The surface that this nanobody covers on the oxoglutarate dehydrogenase inhibitor of Tetrasphaera australiensis is built from short strands and the loops beside them. The strands present isoleucines, a tyrosine and a proline, while the loops are rich in aspartate.

Target sequence: MAPADRPWLEIDGDRYPLIGPTTVLGRDTGASIILDDANISRRHCEIRVTADGPHLVARIKDLGSTNGTWVNGGRADSLLLKTGDRITIGQTALIFHAGRR

Starting nanobody: EVQLVESGGGLVQPGGSLRLSCAASGVTGSFKLVGWFRQAPGKGREFVATHKIVRGGTRTNYADSVKGRFTISRDNAGNSVYLQMNSLRAEDTAVYYCLFSKLSGTFIGGGDDYWGQGTQVTVSS

Backbone model:
Amino acid sequence: MAPADRPWLEIDGDRYPLIGPTTVLGRDTGASIILDDANISRRHCEIRVTADGPHLVARIKDLGSTNGTWVNGGRADSLLLKTGDRITIGQTALIFHAGRR
Amino acid sequence: EVQLVESGGGLVQPGGSLRLSCAASGVTGSFKLVGWFRQAPGKGREFVATHKIVRGGTRTNYADSVKGRFTISRDNAGNSVYLQMNSLRAEDTAVYYCLFSKLSGTFIGGGDDYWGQGTQVTVSS
């Protein structure tokens, strides 16, 4: 599957395609995406991409973070993501994109 | 081949100062993000300080534990990064690693990330 067809995160205008089945966001090198934000936990949340028939679906799950994982202003423990969802962890905002096809 | 050379580590008493340097060679293009991570014995490698080129300027970020004591800076060519460490404490003892990233201006793990070999900082009375 081409990278352009996979879900991706927009972080301050930069793109990170979600290539692996699990992407951990955090502030230390144990994470897949490492963010320089002191208000983010070492392993803050994960996004798991799975197949649902011909489509990829993405679920965000908080990993016991100190400050919580917020989606569209609401605190989330586990949530299916859709294009345009705004994720906030610490002081960092991300936008989820489901990708094409 | 990109090579990173770190220097400036050593043994220092509590309250003392050190200045770390990291120079990149073998570089084509510029680095959008440079910074420092550290690893204490038995712990993971953690964020200390970063300097990023962003739309409209630059941005620096610090871990809460070092704010007000450490200052990151970068030379005008952008191939060297420095960490001025003042008011050092025993808990600052760690191997310090420099990081240079070309493709991501906002996060690490998105592409061409280059790590130094590490320099030891020991704060002991």

All structures and effects described here come from a structure prediction model, not from measurement, and real binding may differ. Numbering is sequential along each chain and follows no antibody scheme. Substitutions are always in the binder, and each variant is compared with the running best, initially the starting design.

The first variant is T50->N + G109->M. In CDR2, T50 rests against the target's D36 and hydrogen bonds to it, while G109 in CDR3 only grazes target Y16 and S32. The pair is predicted to be deleterious and is dropped. No reliable binding geometry emerges, so a disturbed bond to D36 is just one possible cause.

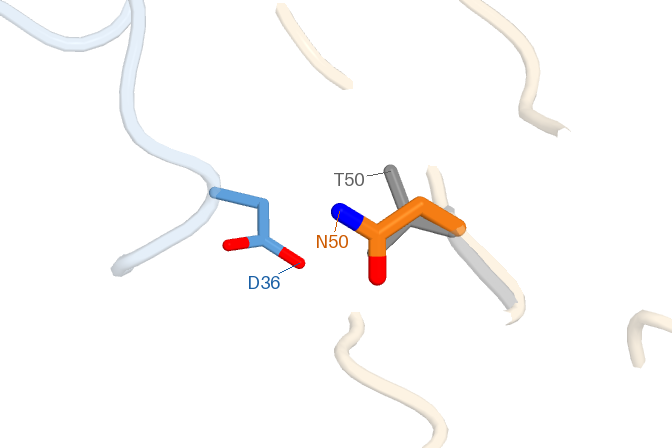
T50->N is overlaid on the earlier pose beside target D36, with the old side chain gray, the new one orange and the target's residues blue. The close-ups each come from a single predicted structure, whose polar contacts are dashed; the text follows the consensus of the predictions, so the two can differ.

T106->N alters a CDR3 threonine that touches target D12 and hydrogen bonds to target D14 and the I11 backbone. Predicted affinity is lower, and threonine stays. The model cannot place this variant with confidence. Asparagine is also polar, but its different shape may not fit the same space.

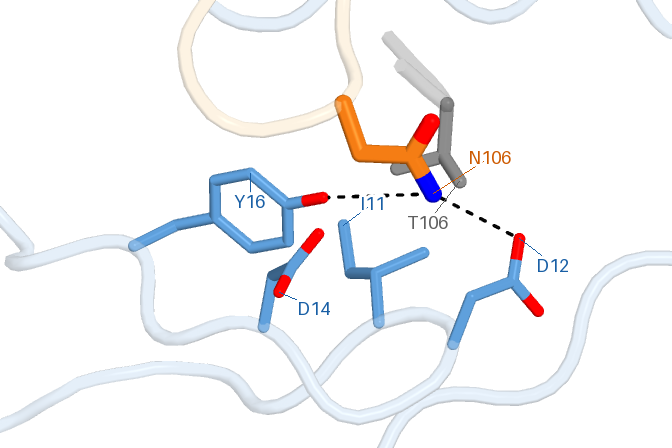
T106->N is shown with target I11, D12, D14 and Y16.

In R59->N + S104->R, CDR2 gives up an arginine that forms a salt bridge with target D12, and CDR3 acquires one where serine brushes target D14. The calculation disfavors the variant, which is set aside. Its pose is uncertain, but a positive charge at the new position may be a poor replacement for the original salt bridge.

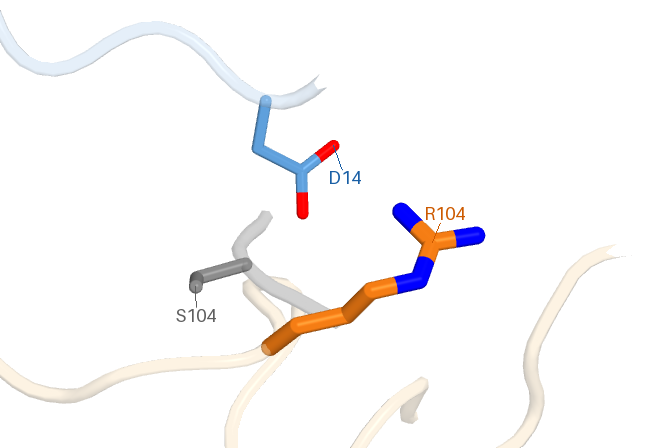
S104->R is overlaid on the earlier pose near target D14.

G105->A + G109->Y replaces two CDR3 glycines that make only glancing contact, the first with target D14 and the second with target Y16 and S32. Predicted affinity is much higher, and this becomes the running best. A105 lies against Y16 and hydrogen bonds to it through its own backbone, while Y109 meets target I19. Binder K32 and L103 gain contact with D14, and binder S104 with target D12, although binder W115 leaves target T29.

The loop also shifts register: binder T106 now pairs its backbone with target I34, and binder I108 moves from I34 to S32. Replacing glycines probably restricts the loop while adding nonpolar surface, but neither substitution can be credited alone.

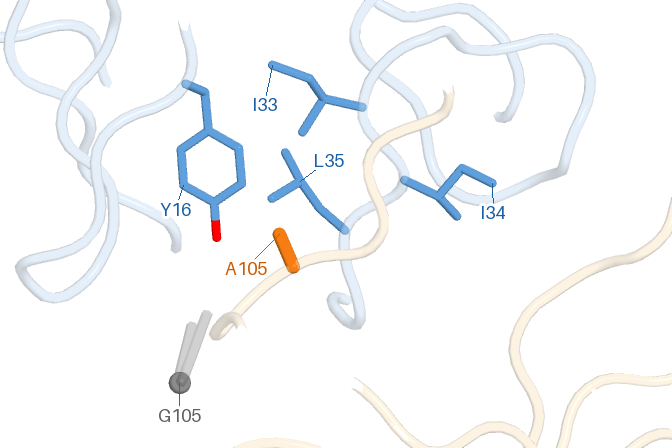
G105->A is shown with target Y16, I33, I34 and L35, with the old binder overlaid on the new pose.

F107->L changes a CDR3 ring that sits against target Y16, P17 and I33. The substitution is predicted to be deleterious, so phenylalanine remains. Leucine reaches Y16 and I33 but not P17, and binder Y109 loses target I19. The larger, flat ring seems to fill this nonpolar patch better.

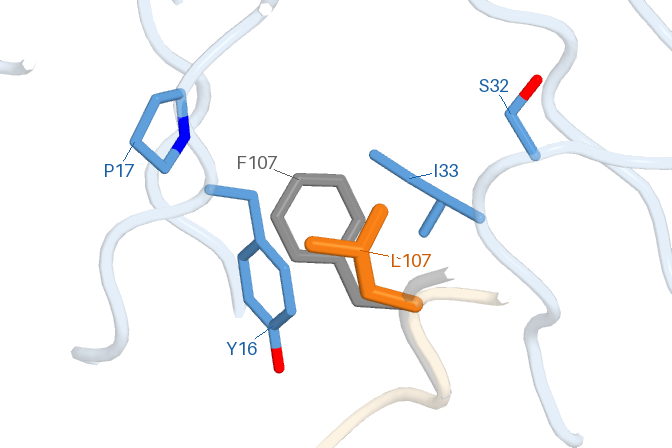
F107->L is shown among target Y16, P17, S32 and I33.

T50->N + K52->I involves two CDR2 partners of target D36: T50 hydrogen bonds to it, and K52 forms salt bridges with both it and target D12. The calculation strongly disfavors the pair, and it is discarded. There is no dependable pose to inspect. Putting a hydrocarbon in place of a positive charge between two carboxylates is plausibly costly, though N50 may contribute.

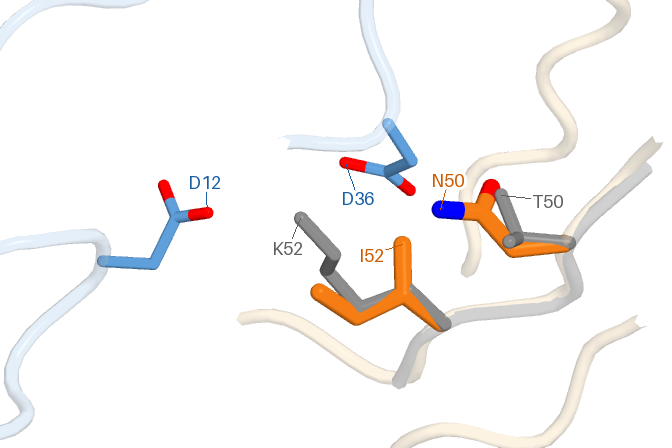
T50->N + K52->I is overlaid on the earlier pose with target D12 and D36.

T106->V + I108->T changes the residues that lie against target I34 and S32, respectively, and pair with their backbones. This combination is predicted to be beneficial and is carried forward. Both backbone pairings persist, and the T108 hydroxyl adds a hydrogen bond to the S32 backbone. Each side chain arguably now matches its neighbor, nonpolar beside isoleucine and polar beside serine.

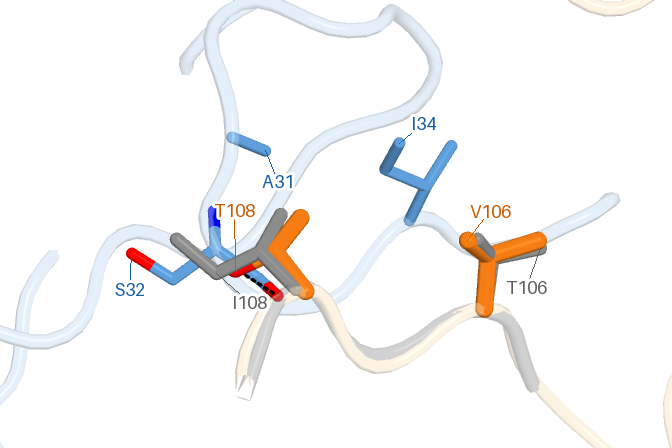
T106->V + I108->T is shown with target A31, S32 and I34.

T58->G removes a CDR2 side chain that has no lasting contact with the target. The change is predicted to be neutral and is not kept. Glycine makes no steady contact either, and a new contact between binder F47 and target D37 brings no evident benefit.

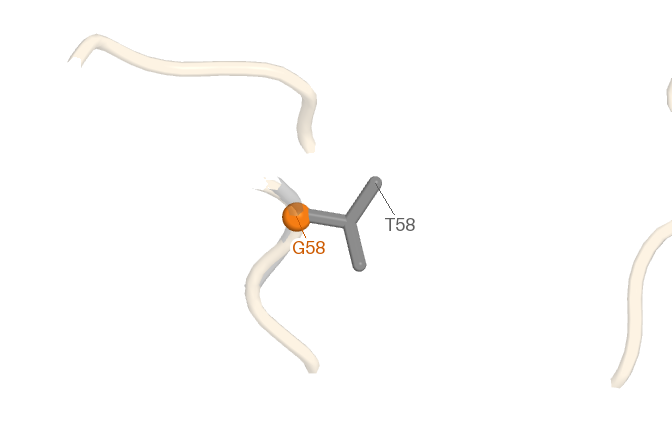
T58->G is shown with no target residue near enough to draw.

V106->S puts a small polar residue where valine lies against target I34. Predicted affinity is lower, and valine is retained. Serine preserves the backbone bond and still touches I34, but binder Y109 loses target I19. Valine's branched, nonpolar side chain may both cover I34 better and help keep the loop extended.

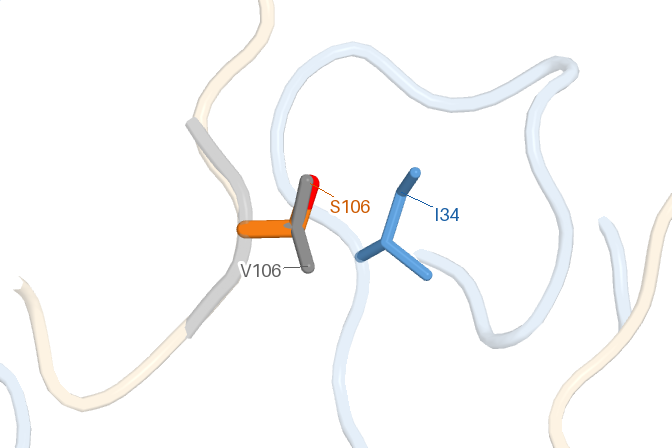
V106->S is shown beside target I34.

T50->Y + F107->Y introduces two tyrosines, one where threonine bonds to target D36 and one where phenylalanine meets target Y16, P17 and I33. The variant is predicted to be strongly deleterious and is dropped. Y107 keeps those contacts and adds a bond to the P17 backbone, while Y50 bonds to the backbone of D36 instead of its side chain.

In the binder's framework, F37 gains contact with target T29, but R45 loses its backbone pairing with T29, E46 its salt bridge to target R42, and F47 its contact with D36. Bulk at position 50 may displace the framework, although the two substitutions are not tested separately.

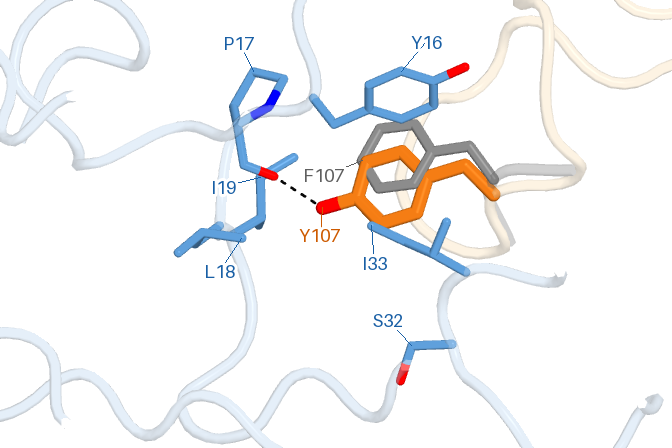
F107->Y is shown with target Y16, P17, L18, I19, S32 and I33.

L33->I + V106->T alters a CDR1 leucine that scarcely reaches target D36 and restores threonine beside target I34. Predicted affinity is much lower, leaving the running best unchanged. Binder I33 has no stable contact, and T106 keeps valine's contacts. Binder T108 and Y109 pick up target I34 and S32, respectively, but binder K32 and L103 both lose target D14. Polarity at 106 may be part of the cost, as may a shift around CDR1.

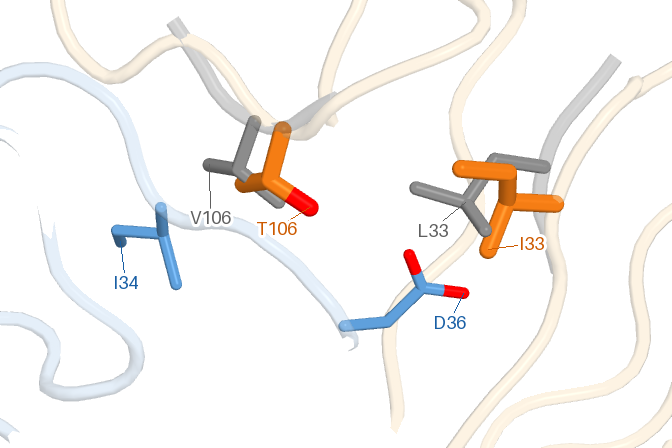
L33->I + V106->T is shown with target I34 and D36.

F107->I + Y109->D replaces two rings, the first on target Y16, P17 and I33 and the second on target I19. The calculation disfavors this variant, so both rings stay. I107 retains only Y16 and D109 makes no persistent contact, though binder T108 gains a bond to the backbone of target A31. Lost nonpolar contact is a likely cause, and another carboxylate may suit this acidic surface poorly.

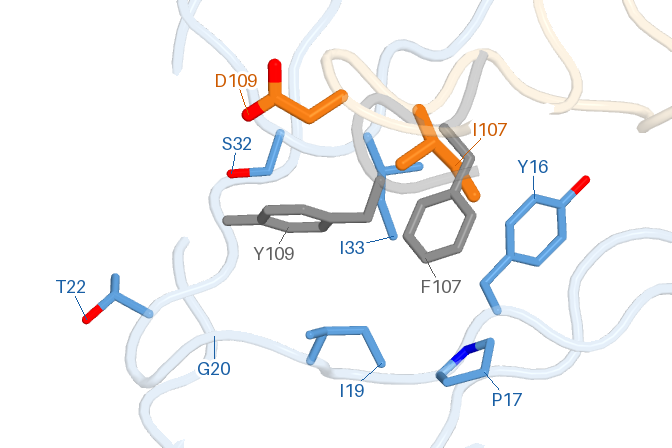
F107->I + Y109->D is shown with target residues including Y16, P17, I19 and I33.

L103->K + Y109->S changes a CDR3 leucine lying against target D14 and Y16, together with the tyrosine on target I19. Predicted affinity is about the same, and the running best stands. K103 keeps leucine's contacts and adds a bond to the backbone of target R15. S109 hardly reaches I19, and binder T108 fits less closely against target S32. Gains may offset losses, or the tyrosine may simply matter little.

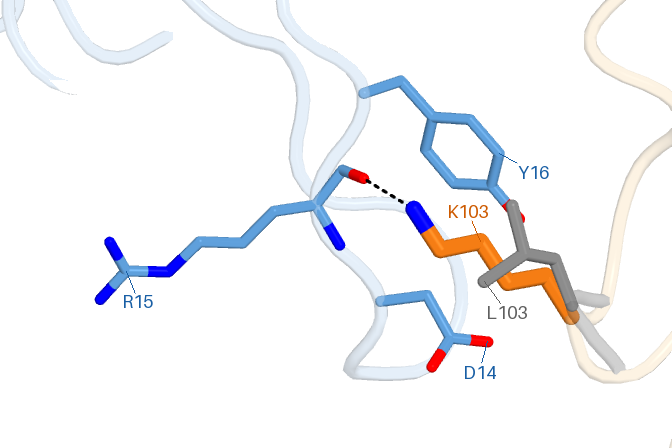
L103->K is shown with target D14, R15 and Y16.

D113->S replaces a CDR3 aspartate that makes no sustained contact with the target. It is favored by the calculation and joins the running best. Serine makes no such contact either, so the contacts do not explain the gain. One possibility is that less negative charge eases the approach to an acidic surface.

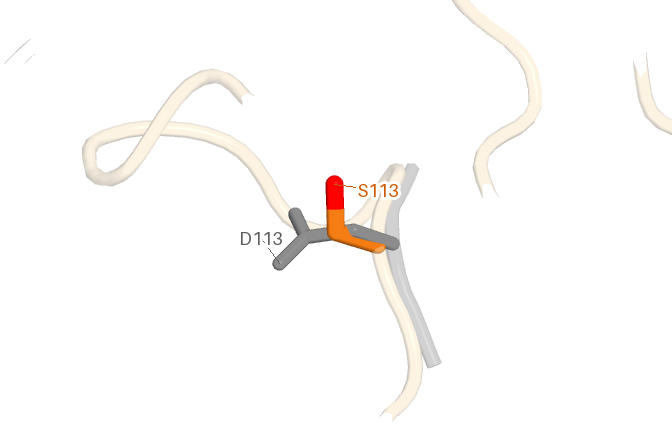
D113->S is shown with no target residue within drawing range.

In L103->I + T108->A, the old leucine touches target D14 and Y16, and the old threonine bonds to the backbone of target S32 through both its hydroxyl and its backbone. The pair is predicted to be deleterious and is not adopted. I103 keeps both neighbors and binder K32 gains a bond to the backbone of target D12. A108 still pairs with S32 but lacks the hydroxyl bond, a plausible cause of the decline, though altered branching at 103 could also matter.

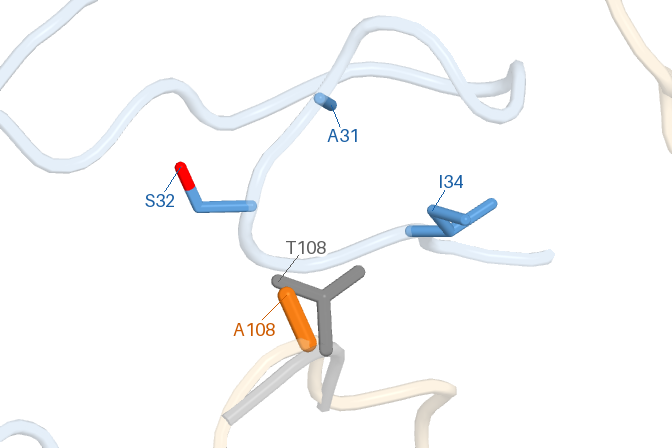
T108->A is shown with target A31, S32 and I34.

K32->M + S104->K removes a CDR1 lysine that forms a salt bridge with target D14, and places lysine where serine touches target D12 and hydrogen bonds with target I11, D14 and Y16. The exchange is predicted to be neutral and is left behind. M32 has no steady contact, while K104 takes over the D14 salt bridge and bonds to the D12 backbone, giving up the bonds to I11 and Y16. The relocated charge appears to compensate for what is lost.

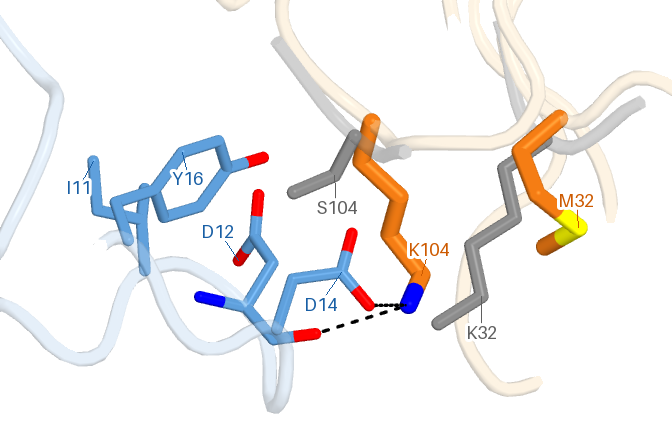
K32->M + S104->K is shown with target I11, D12, D14 and Y16.

The best design overall carries G105->A + T106->V + I108->T + G109->Y + D113->S, and its predicted affinity is much higher than that of the start, with a confidently modelled interface.

Final nanobody: EVQLVESGGGLVQPGGSLRLSCAASGVTGSFKLVGWFRQAPGKGREFVATHKIVRGGTRTNYADSVKGRFTISRDNAGNSVYLQMNSLRAEDTAVYYCLFSKLSAVFTYGGDSYWGQGTQVTVSS

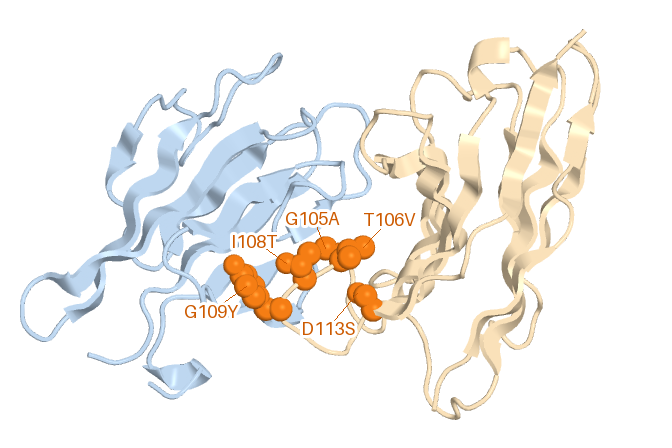
The final complex is shown with the target pale blue, the binder pale orange and the side chains that differ from the start as orange spheres.

Against this target, the predictions favor a CDR3 that pairs its backbone with target S32 and I34 and covers the nonpolar patch around target Y16. In the binder, that means nonpolar valine at 106, a phenyl ring at 107 and probably a hydroxyl at 108. Alanine at 105 and tyrosine at 109 are favored together over glycines, although the tyrosine can give way to serine when 103 is lysine.

Around this core, the favored design meets the target's aspartates with positive charges and hydrogen bond donors: binder K52 between D12 and D36, the small polar binder residues T50 and N61 at D36, and a binder lysine at either 32 or 104 for D14. Framework F37, R45 and F47 extend the interface over target I34, T29 and D36, and serine is preferred to aspartate at binder position 113. The calculations argue against aliphatic replacements at 107 and polar ones at 106 and, on the evidence of paired substitutions only, against enlarging T50 or removing the charge of K52.